# Nanobody substitutions against excinuclease ABC subunit C

Target sequence: MYFVYVLQSQKDGIIHIGSTGNVEKRLLAHNAGKVSYTKHKKPWQLIYREEVRDKHRAFSLERFYKTPQGQSILKKKIESKSQA

Starting nanobody (VHH) sequence: EVQLQASGGGFVQPGGSLRLSCAASGYISRFNVIGWFRQAPGKEREFVSAINLGSGTSTYYADSVKGRFTISRDNSKNTVYLQMNSLRAEDTATYYCAPVFRTESNDQFFPLDYWGQGTQVTVSS

Computed backbone of the complex, before any changes:
Amino acid sequence: MYFVYVLQSQKDGIIHIGSTGNVEKRLLAHNAGKVSYTKHKKPWQLIYREEVRDKHRAFSLERFYKTPQGQSILKKKIESKSQA
Amino acid sequence: EVQLQASGGGFVQPGGSLRLSCAASGYISRFNVIGWFRQAPGKEREFVSAINLGSGTSTYYADSVKGRFTISRDNSKNTVYLQMNSLRAEDTATYYCAPVFRTESNDQFFPLDYWGQGTQVTVSS
């Protein structure tokens, strides 16, 4: 079971899109400063996650969401899921 | 369902001031940036200003409002404010607030569809 997730920086509001097998553990790593490309914008808040069947599909979806077309779709998915 | 309701609009002379409020009751805890947008009749909705409600204090402004508008927050009231000074006819629009996210590549803010009805600001001589 894999996930695509979206974090928002509490420092400047920029988003980060990633994939992982364990969202809670990965979020803790980002907030502990253990991820070099996100450490300067910590702390991070989880704003969206989506379950994906396997690791390969999760990586493909992550790359898609980083494109302009994918971000438009991601925005709509975030809007339709009113999860705390 | 959560919507962010803007209030505080009105009629004002050029050069005047208004303060808008964005009531964030039912505030979505997973979003930490709130943005102001405006739409004049027959025009597209445009970004005005944004504020980070998290641990940072970042604020953002469209070039057309820099130096005239100030965004702020009062977390004890779950409210975001837009102080609008030196108002011009071009500022006439319906003003909306919404949660936003910001991309790495630029100052582009993508509003989420949690708008209310908005509040009308009319600047006329």
């Amino acid at each position: 079971m894999y996930f695509v997730y979206v974090l928002q920086s509490q420092k400047d509001g920029i988003i980060h899109i990633g994939s992982t097998g364990n969202v809670e553990k990965r979020l803790l790593a980002h907030n502990a400063g253990k991820v070099s490309y996100t450490k300067h914008k910590k702390p991070w808040q989880l704003i969206y996650r989506e379950e994906v069947r396997d690791k390969h599909r999760a990586f493909s979806l992550e790359r898609f969401y980083k494109t302009p077309q994918g971000q438009s779709i991601l925005k709509k998915k975030i809007e339709s899921k009113s999860q705390a | 369902e959560v919507q962010l309701q803007a209030s505080g609009g009105g009629f004002v002379q050029p050069g005047g001031s208004l303060r808008l409020s964005c009531a964030a009751s039912g505030y979505i805890s997973r979003f930490n940036v709130i943005g102001w947008f405006r739409q004049a009749p027959g025009k597209e909705r445009e970004f005005v200003s944004a504020i980070n409600l998290g641990s940072g204090t970042s604020t953002y402004y469209a070039d057309s409002v820099k130096g005239r508008f100030t965004i702020s927050r009062d977390n004890s009231k779950n409210t975001v404010y837009l102080q609008m000074n030196s108002l011009r006819a071009e500022d006439t629009a319906t003003y909306y607030c919404a949660p936003v996210f910001r991309t790495e590549s630029n100052d582009q803010f993508f509003p989420l569809d949690y708008w209310g009805q908005g509040t009308q600001v009319t600047v006329s001589s």

The target is excinuclease ABC subunit C from Candidatus Giovannonibacteria, possibly a single domain of it. The site takes in two strand segments joined by a loop (Q8 to I17), another strand (Q45 to I47), and a helix with its trailing loop (Q71 to K81). Numbering is sequential along each chain and follows no antibody scheme.

All structures and effects on binding here come from computation, not measurement. Each variant is compared with its parent, the best design so far. The first parent is the starting nanobody, which has no reliable modelled position on the target.

## 1. R30S+T103S

Our calculations indicate that R30S+T103S disfavors complex formation. Serine shortens a CDR1 and a CDR3 side chain, removing a charge and a methyl group. Neither variant nor parent docks convincingly, so contacts cannot explain the difference.

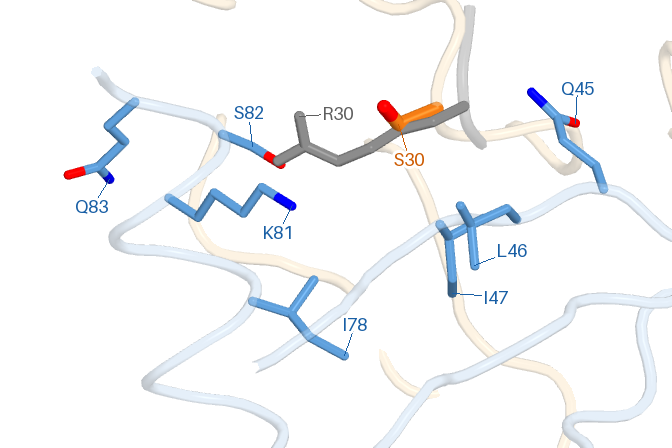
R30S near target Q45, I47 and I78, with the old side chain gray, the new one orange and target residues blue. These views use one predicted model apiece and draw its polar contacts as dashes; the text counts only contacts that most of the models share.

## 2. N52G+F101L+Y114D

In terms of predicted binding, N52G+F101L+Y114D is a step backward. It strips a side chain from CDR2 and replaces two CDR3 rings, one with an acid. The binder's position stays uncertain, and no single substitution can be blamed.

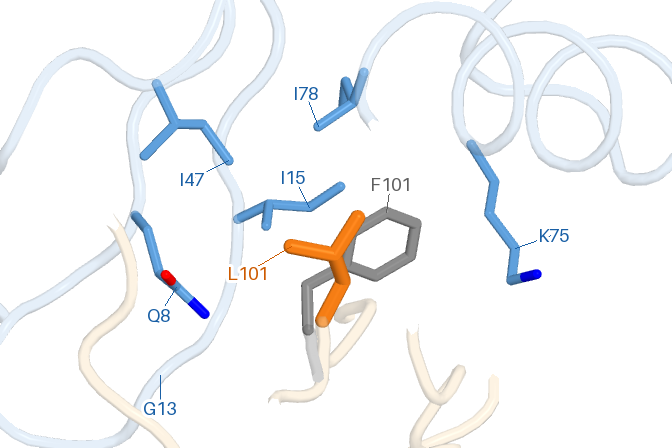
F101L with target Q8, I15, I47 and I78.

## 3. F31L+F101Y+Y114V

Carrying F31L+F101Y+Y114V, the nanobody is predicted to be a weaker binder than the parent. Aromatic residues in CDR1 and CDR3 become aliphatic, while position 101 gains a hydroxyl. Again there is no dependable interface to interpret.

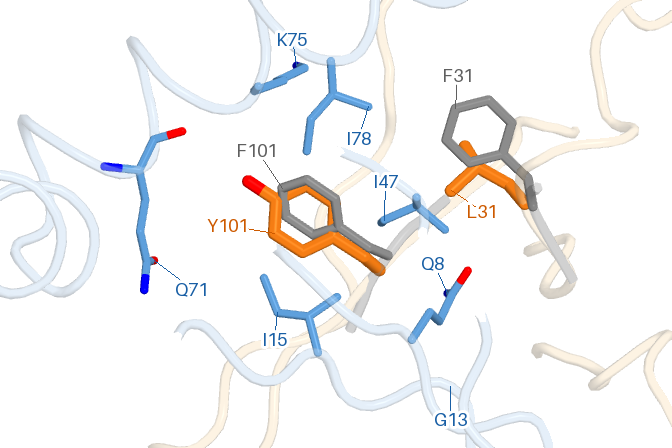
F101Y and F31L with target I15, I47 and I78.

## 4. N32R+N52T+T103F

Against the target, N32R+N52T+T103F leaves predicted binding about unchanged. Contacts do emerge, however. In CDR1, R32 lies against target Q8 and Q10 and hydrogen bonds to the latter, while T52 in CDR2 meets target D12. In CDR3, F103 reaches target I15, I17 and Q71, a largely nonpolar patch that plausibly suits a ring. The starting design remains the parent.

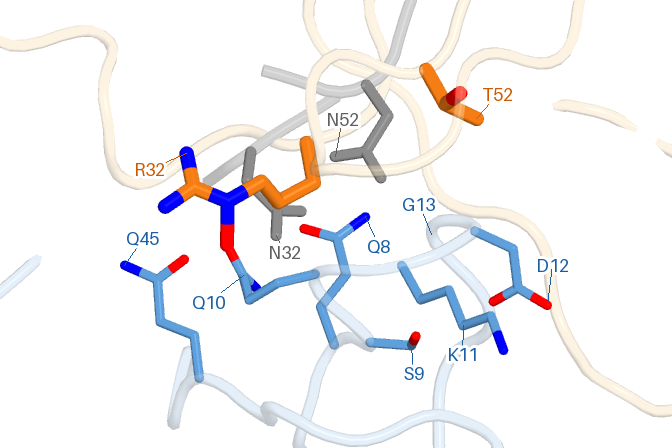
N32R and N52T with target Q8, Q10 and D12.

## 5. N52D+E104M

The calculations suggest that N52D+E104M works against complex formation. CDR2 gains a negative charge as CDR3 trades one for a flexible nonpolar chain. With no settled binding mode, the cause is unclear.

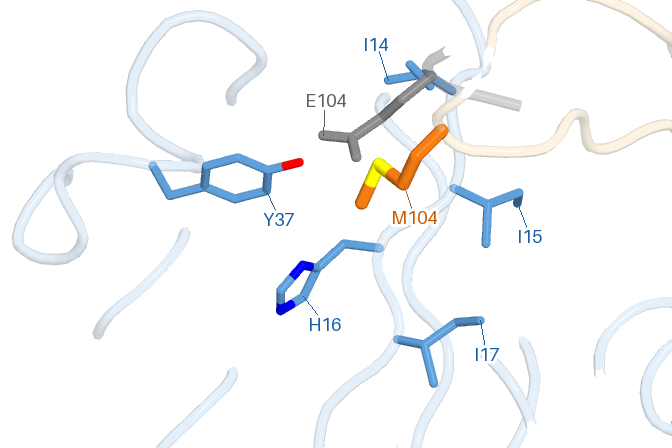
E104M with target I14, I15 and Y37.

## 6. N52D

For predicted binding, N52D alone is a setback. The amide-to-acid change is therefore unfavorable even without E104M. Position 52 lies beside target D12 in variant 4, so charge repulsion is conceivable, but this variant's placement is too uncertain to show it.

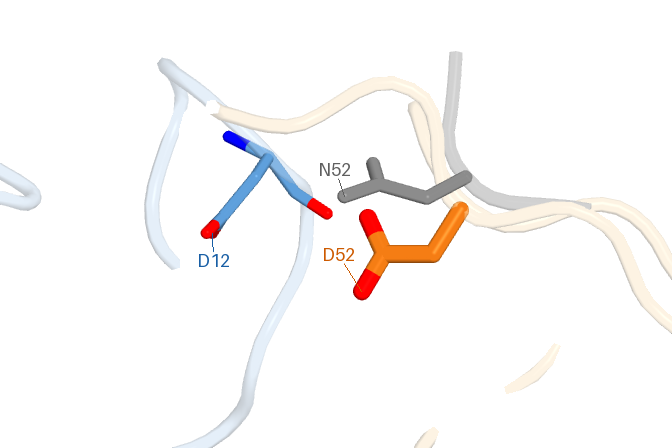
N52D near target D12, with the old binder laid onto the new pose.

## 7. T103W+E104P

With T103W+E104P, the nanobody is expected to be a stronger binder than the parent. An undefined interface becomes a defined one: W103 rests on target I15, Q71 and L74, and P104 on target I14. The broad indole can cover nonpolar surface between strand and helix, while proline removes a charge and may stiffen CDR3. Their contributions cannot be separated, and both carry forward.

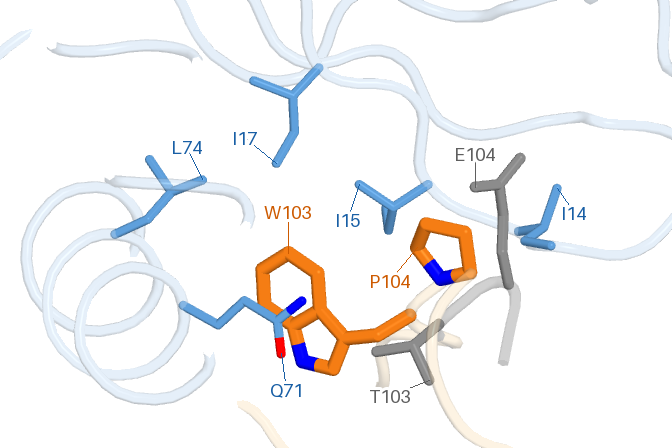
T103W and E104P with target I14, I15, Q71 and L74.

## 8. N106L+P111V+Y114R

Against the target, N106L+P111V+Y114R makes for a much worse predicted binder. In the parent's CDR3, N106 has no lasting contact, the P111 backbone hydrogen bonds to target K75, and Y114 grazes target I78 and E79. The variant loses its defined position altogether. Removing proline may loosen the loop beside the helix, though the other substitutions could contribute.

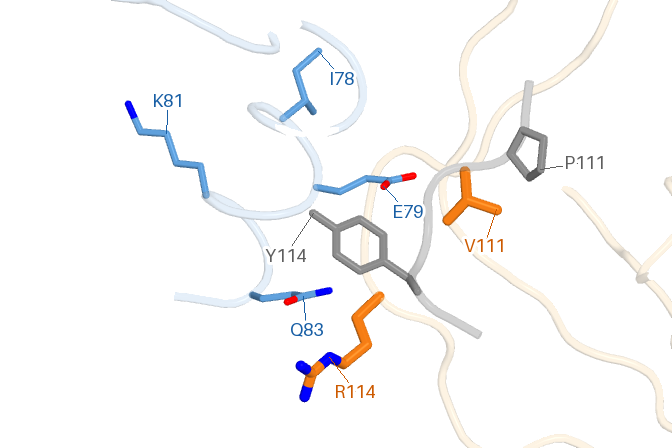
Y114R and P111V with target I78, E79 and K81.

## 9. F101I

Our calculations indicate that F101I favors complex formation. In CDR3, phenylalanine contacts target I15, I47 and I78, whereas isoleucine keeps only I15. Meanwhile, binder R30 gains packing against target I47. A compact, branched side chain may let CDR1 settle closer while keeping I15 covered. This variant becomes the parent.

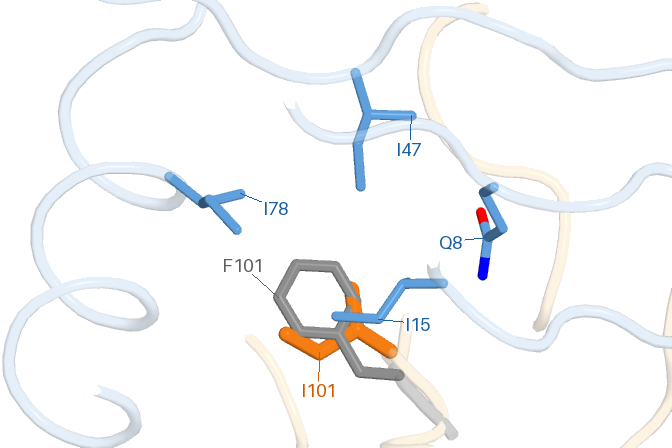
F101I with target I15, I47 and I78.

## 10. F31Y

In terms of predicted binding, F31Y falls behind the parent. This CDR1 phenylalanine sits against target I47 and I78. Tyrosine keeps I47 and hydrogen bonds to target S82 but gives up I78, and binder S55 loses contact with target P43. The new hydrogen bond apparently does not repay the lost nonpolar packing.

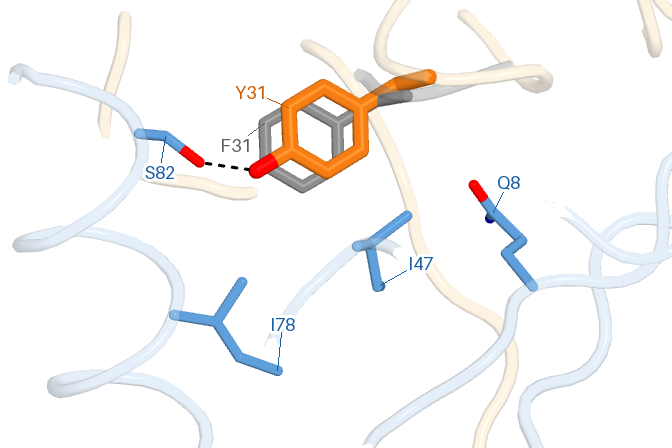
F31Y with target I47, I78 and S82.

## 11. P104I

Carrying P104I, the nanobody is predicted to be a weaker binder than the parent. Both CDR3 residues lie against target I14, so the local contact does not explain the result, although binder S55 again leaves target P43. Proline's value may lie in restraining the backbone next to W103, which isoleucine does less well.

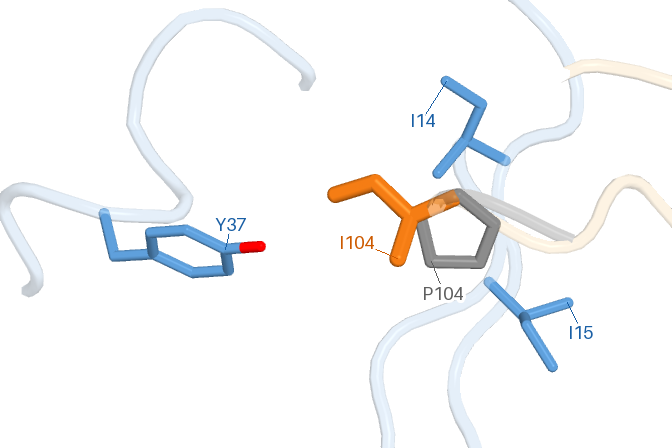
P104I with target I14, I15 and Y37.

## 12. R102K+F110Y+Y114R

Against the target, R102K+F110Y+Y114R makes for an essentially unchanged binder in the model. All three sit in CDR3. K102 gives up arginine's salt bridge and hydrogen bond to target D12, but keeps backbone pairing with target I15, extends it to G13 and contacts I14. Y110 loses phenylalanine's contact with target K75. R114 keeps the hydrogen bond to the target E79 backbone and adds packing there.

Elsewhere, binder R30 leaves target I47, and binder S55 leaves target Q10 and P43. Gains and losses may offset one another, and the parent stays.

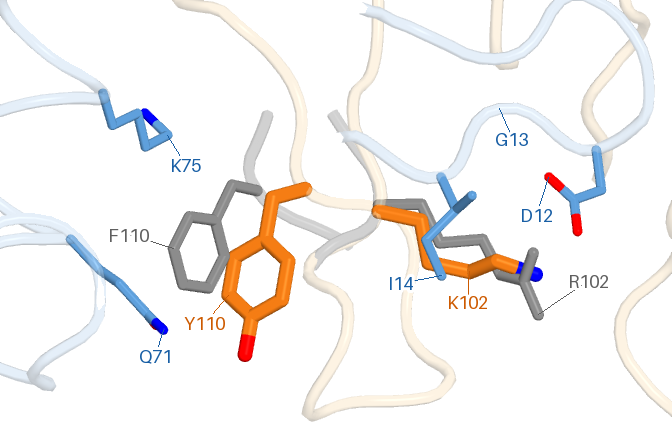
R102K and F110Y with target D12, G13, I14 and K75.

## 13. F110W+P111T

The calculations suggest that F110W+P111T strongly disfavors complex formation. Target K75 still packs against binder position 110 and hydrogen bonds to the backbone at 111. Binder R30 loses target I47 and binder S55 loses target P43, but both losses also occur in the neutral variant 12. The contacts thus explain little. Extra bulk or a loosened CDR3 could be responsible, and variant 8 also replaces P111.

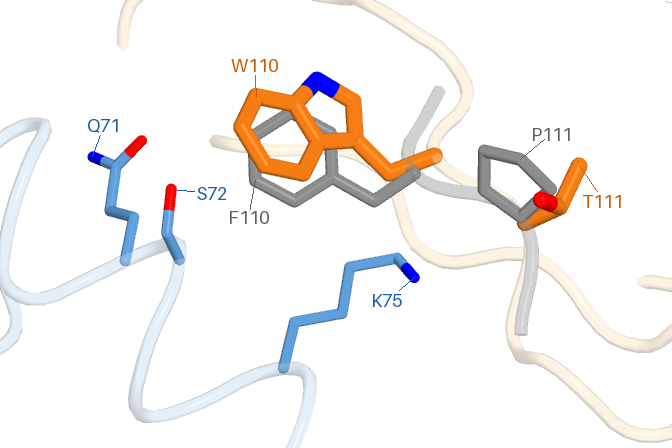
F110W and P111T with target Q71, S72 and K75.

## 14. I101H+P104V+Y114L

For predicted binding, I101H+P104V+Y114L is a large step backward. In the parent, I101 covers target I15, P104 meets target I14, and Y114 hydrogen bonds to the target E79 backbone. The variant has no reliable placement. It puts a polar ring at a nonpolar contact, removes a proline and deletes a hydroxyl, any of which could matter.

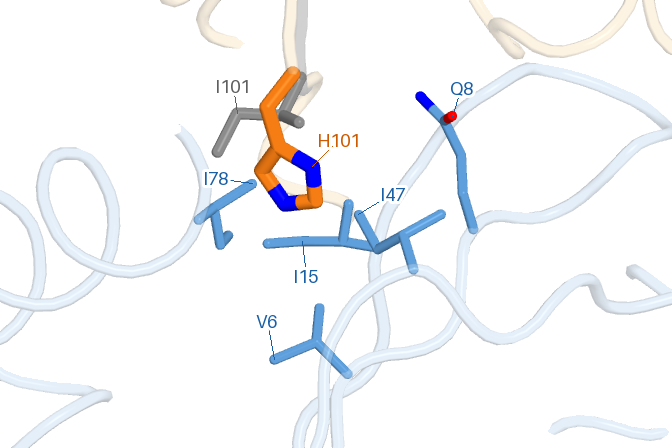
I101H with target I15, I47 and I78, the variant laid onto the earlier design's pose.

## 15. N52T+D107S+F110L

With N52T+D107S+F110L, the nanobody is expected to bind more strongly than the parent. In CDR2, T52 stays against target D12 but drops asparagine's hydrogen bonds to the target Q10 and K11 backbone. In CDR3, position 107 has no persistent contact before or after, and L110 takes over the contact with target K75, so a ring seems unnecessary there.

Binder N32 gains contacts with target Q8 and Q45, and binder Y114 packs against target E79. Binder R30 leaves target S82, and binder S55 leaves target Q10 and P43. The benefit may come from this overall reseating. All three substitutions carry forward.

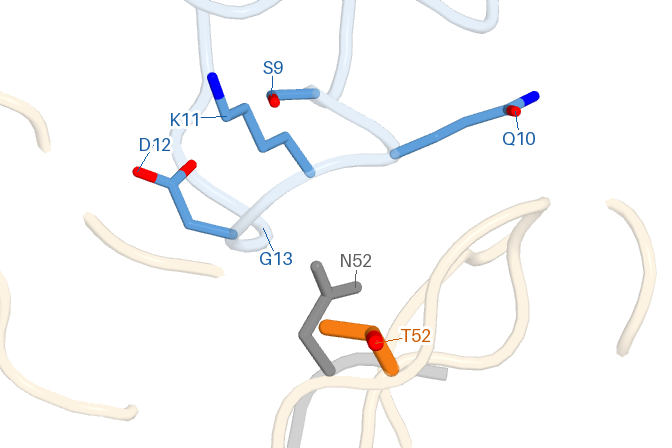
N52T with target Q10, K11 and D12.

## 16. V100H+I101S+L112N

Against the target, V100H+I101S+L112N makes for a far worse predicted binder. In the parent's CDR3, the V100 backbone hydrogen bonds to target Q8, I101 covers target I15, and L112 lies along target E79. With all three made polar, the model no longer places the binder dependably. Lost nonpolar packing is a likely cause, though no position is isolated.

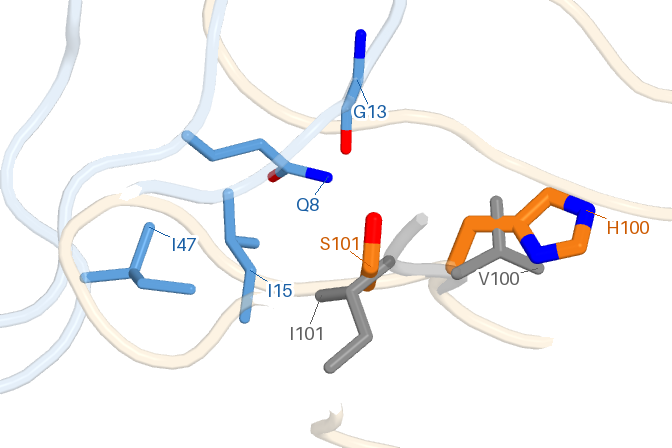
I101S and V100H with target Q8, I15 and I47, the variant laid onto the earlier design's pose.

## 17. L53G+V100A+S105G

Our calculations indicate that L53G+V100A+S105G promotes complex formation. In CDR2, G53 brushes target Q10, where leucine has no stable contact. In CDR3, A100 keeps the backbone hydrogen bond to target Q8, and G105 gives up serine's marginal contact with target Q71.

The larger changes lie elsewhere. Binder E1 forms a salt bridge with target K81, and binder V33 meets target Q8. Binder N32 trades its hydrogen bonds to target Q8 for a backbone bond to Q45, and binder R30 leaves target A84. Together, the smaller side chains may give the loops room to adjust. This variant becomes the parent.

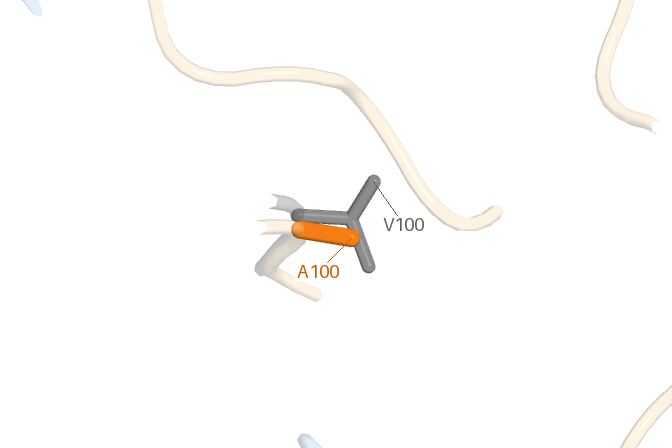
V100A, with no target residue close enough to be drawn.

## 18. R30E+P104L

In terms of predicted binding, R30E+P104L is a loss relative to the parent. In CDR1, R30 hydrogen bonds to the backbone of target I47, I78 and S80, and glutamate cannot act as such a donor. E30 keeps the backbone bond to target Q45 and pairs with target K81, but binder E1 loses its own salt bridge to that lysine. Binder N32 also loses a hydrogen bond to target Q45.

In CDR3, P104 packs against target I15, whereas L104 only skims I14 and I15. Either substitution could account for the decline.

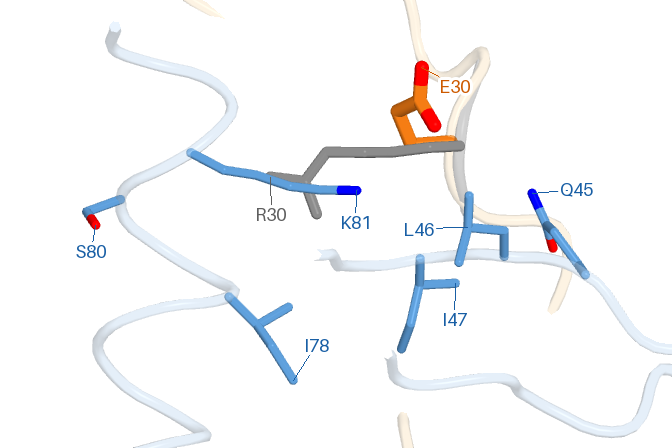
R30E with target Q45, I47, I78, S80 and K81.

## 19. G54N+I101H+W103T

Carrying G54N+I101H+W103T, the nanobody is predicted to be a much weaker binder than the parent. Position 54 in CDR2 remains marginal to target Q10, and H101 still meets target I15. However, W103's packing on target I15, Q71, L74 and K75 shrinks to threonine's glancing contacts with I14, I15 and Q71.

Binder Y27, N32 and V33 gain contacts with target K81, Q10 and G13, respectively, while binder E1, S29 and R30 lose bonds to target K81, Q45 and I78. Removing the indole is the most visible cause, but I101H also appears in the poorly performing variant 14 and may share responsibility.

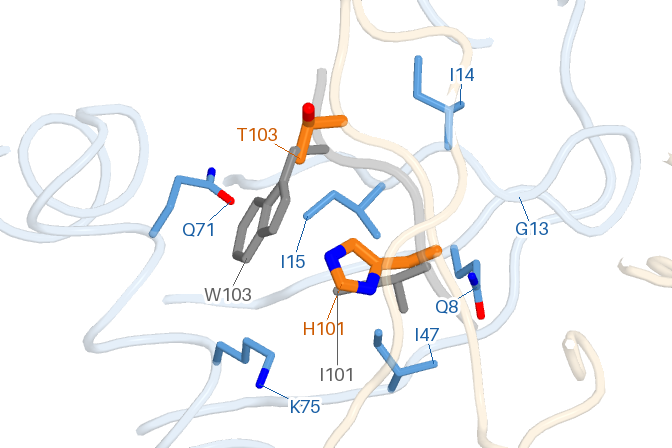
W103T and I101H with target I14, I15, Q71 and K75.

## The best design and what the target wants

Variant 17 is the best overall, with a confidently modelled interface and far better predicted binding than the start. It carries N52T+L53G+V100A+F101I+T103W+E104P+S105G+D107S+F110L.

Final sequence: EVQLQASGGGFVQPGGSLRLSCAASGYISRFNVIGWFRQAPGKEREFVSAITGGSGTSTYYADSVKGRFTISRDNSKNTVYLQMNSLRAEDTATYYCAPAIRWPGNSQFLPLDYWGQGTQVTVSS

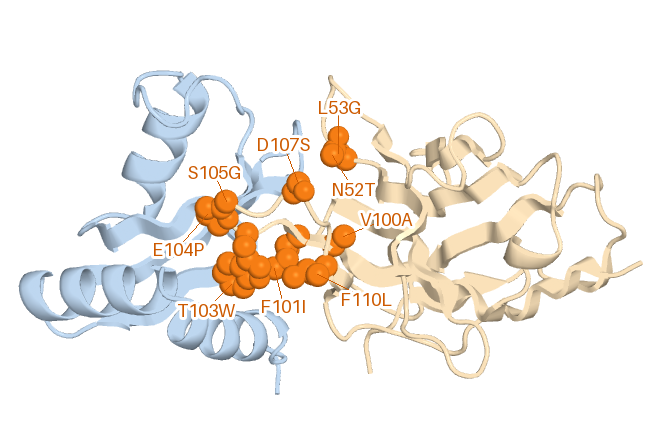
The whole final complex, with the target pale blue, the binder pale orange and side chains that differ from the start as orange spheres.

The predictions favor nonpolar coverage of target I15 and the nearby helix. In the binder, that means a large aromatic at 103 reaching target Q71, L74 and K75, proline at 104 and isoleucine at 101. Binder F31 covers target I47 and I78. Single substitutions support the choices at 31, 101 and 104, whereas the case for W103 rests on combined changes.

Polar contacts around this core often involve the target's backbone. Binder R30 bonds to the backbone of target I47, I78 and S80, and Y114 to that of E79. Binder T52, S58 and Y60 hold the target Q10–D12 loop, while S29, R30 and N32 engage target Q45. Binder R102 pairs its backbone with target G13 and I15 and forms a salt bridge with D12, although lysine is tolerated in one combination. Binder P111, L112 and D113 follow target K75 and E79, and binder E1 pairs with target K81. Small residues at binder 53, 100 and 105 are favored as a group.

The predictions argue against tyrosine at binder 31, isoleucine at 104 and, in the starting background, aspartate at 52. With less certainty, since these changes come only in combinations, they also discourage polar residues at 101, an acid at 30, shrinking W103 and replacing P111.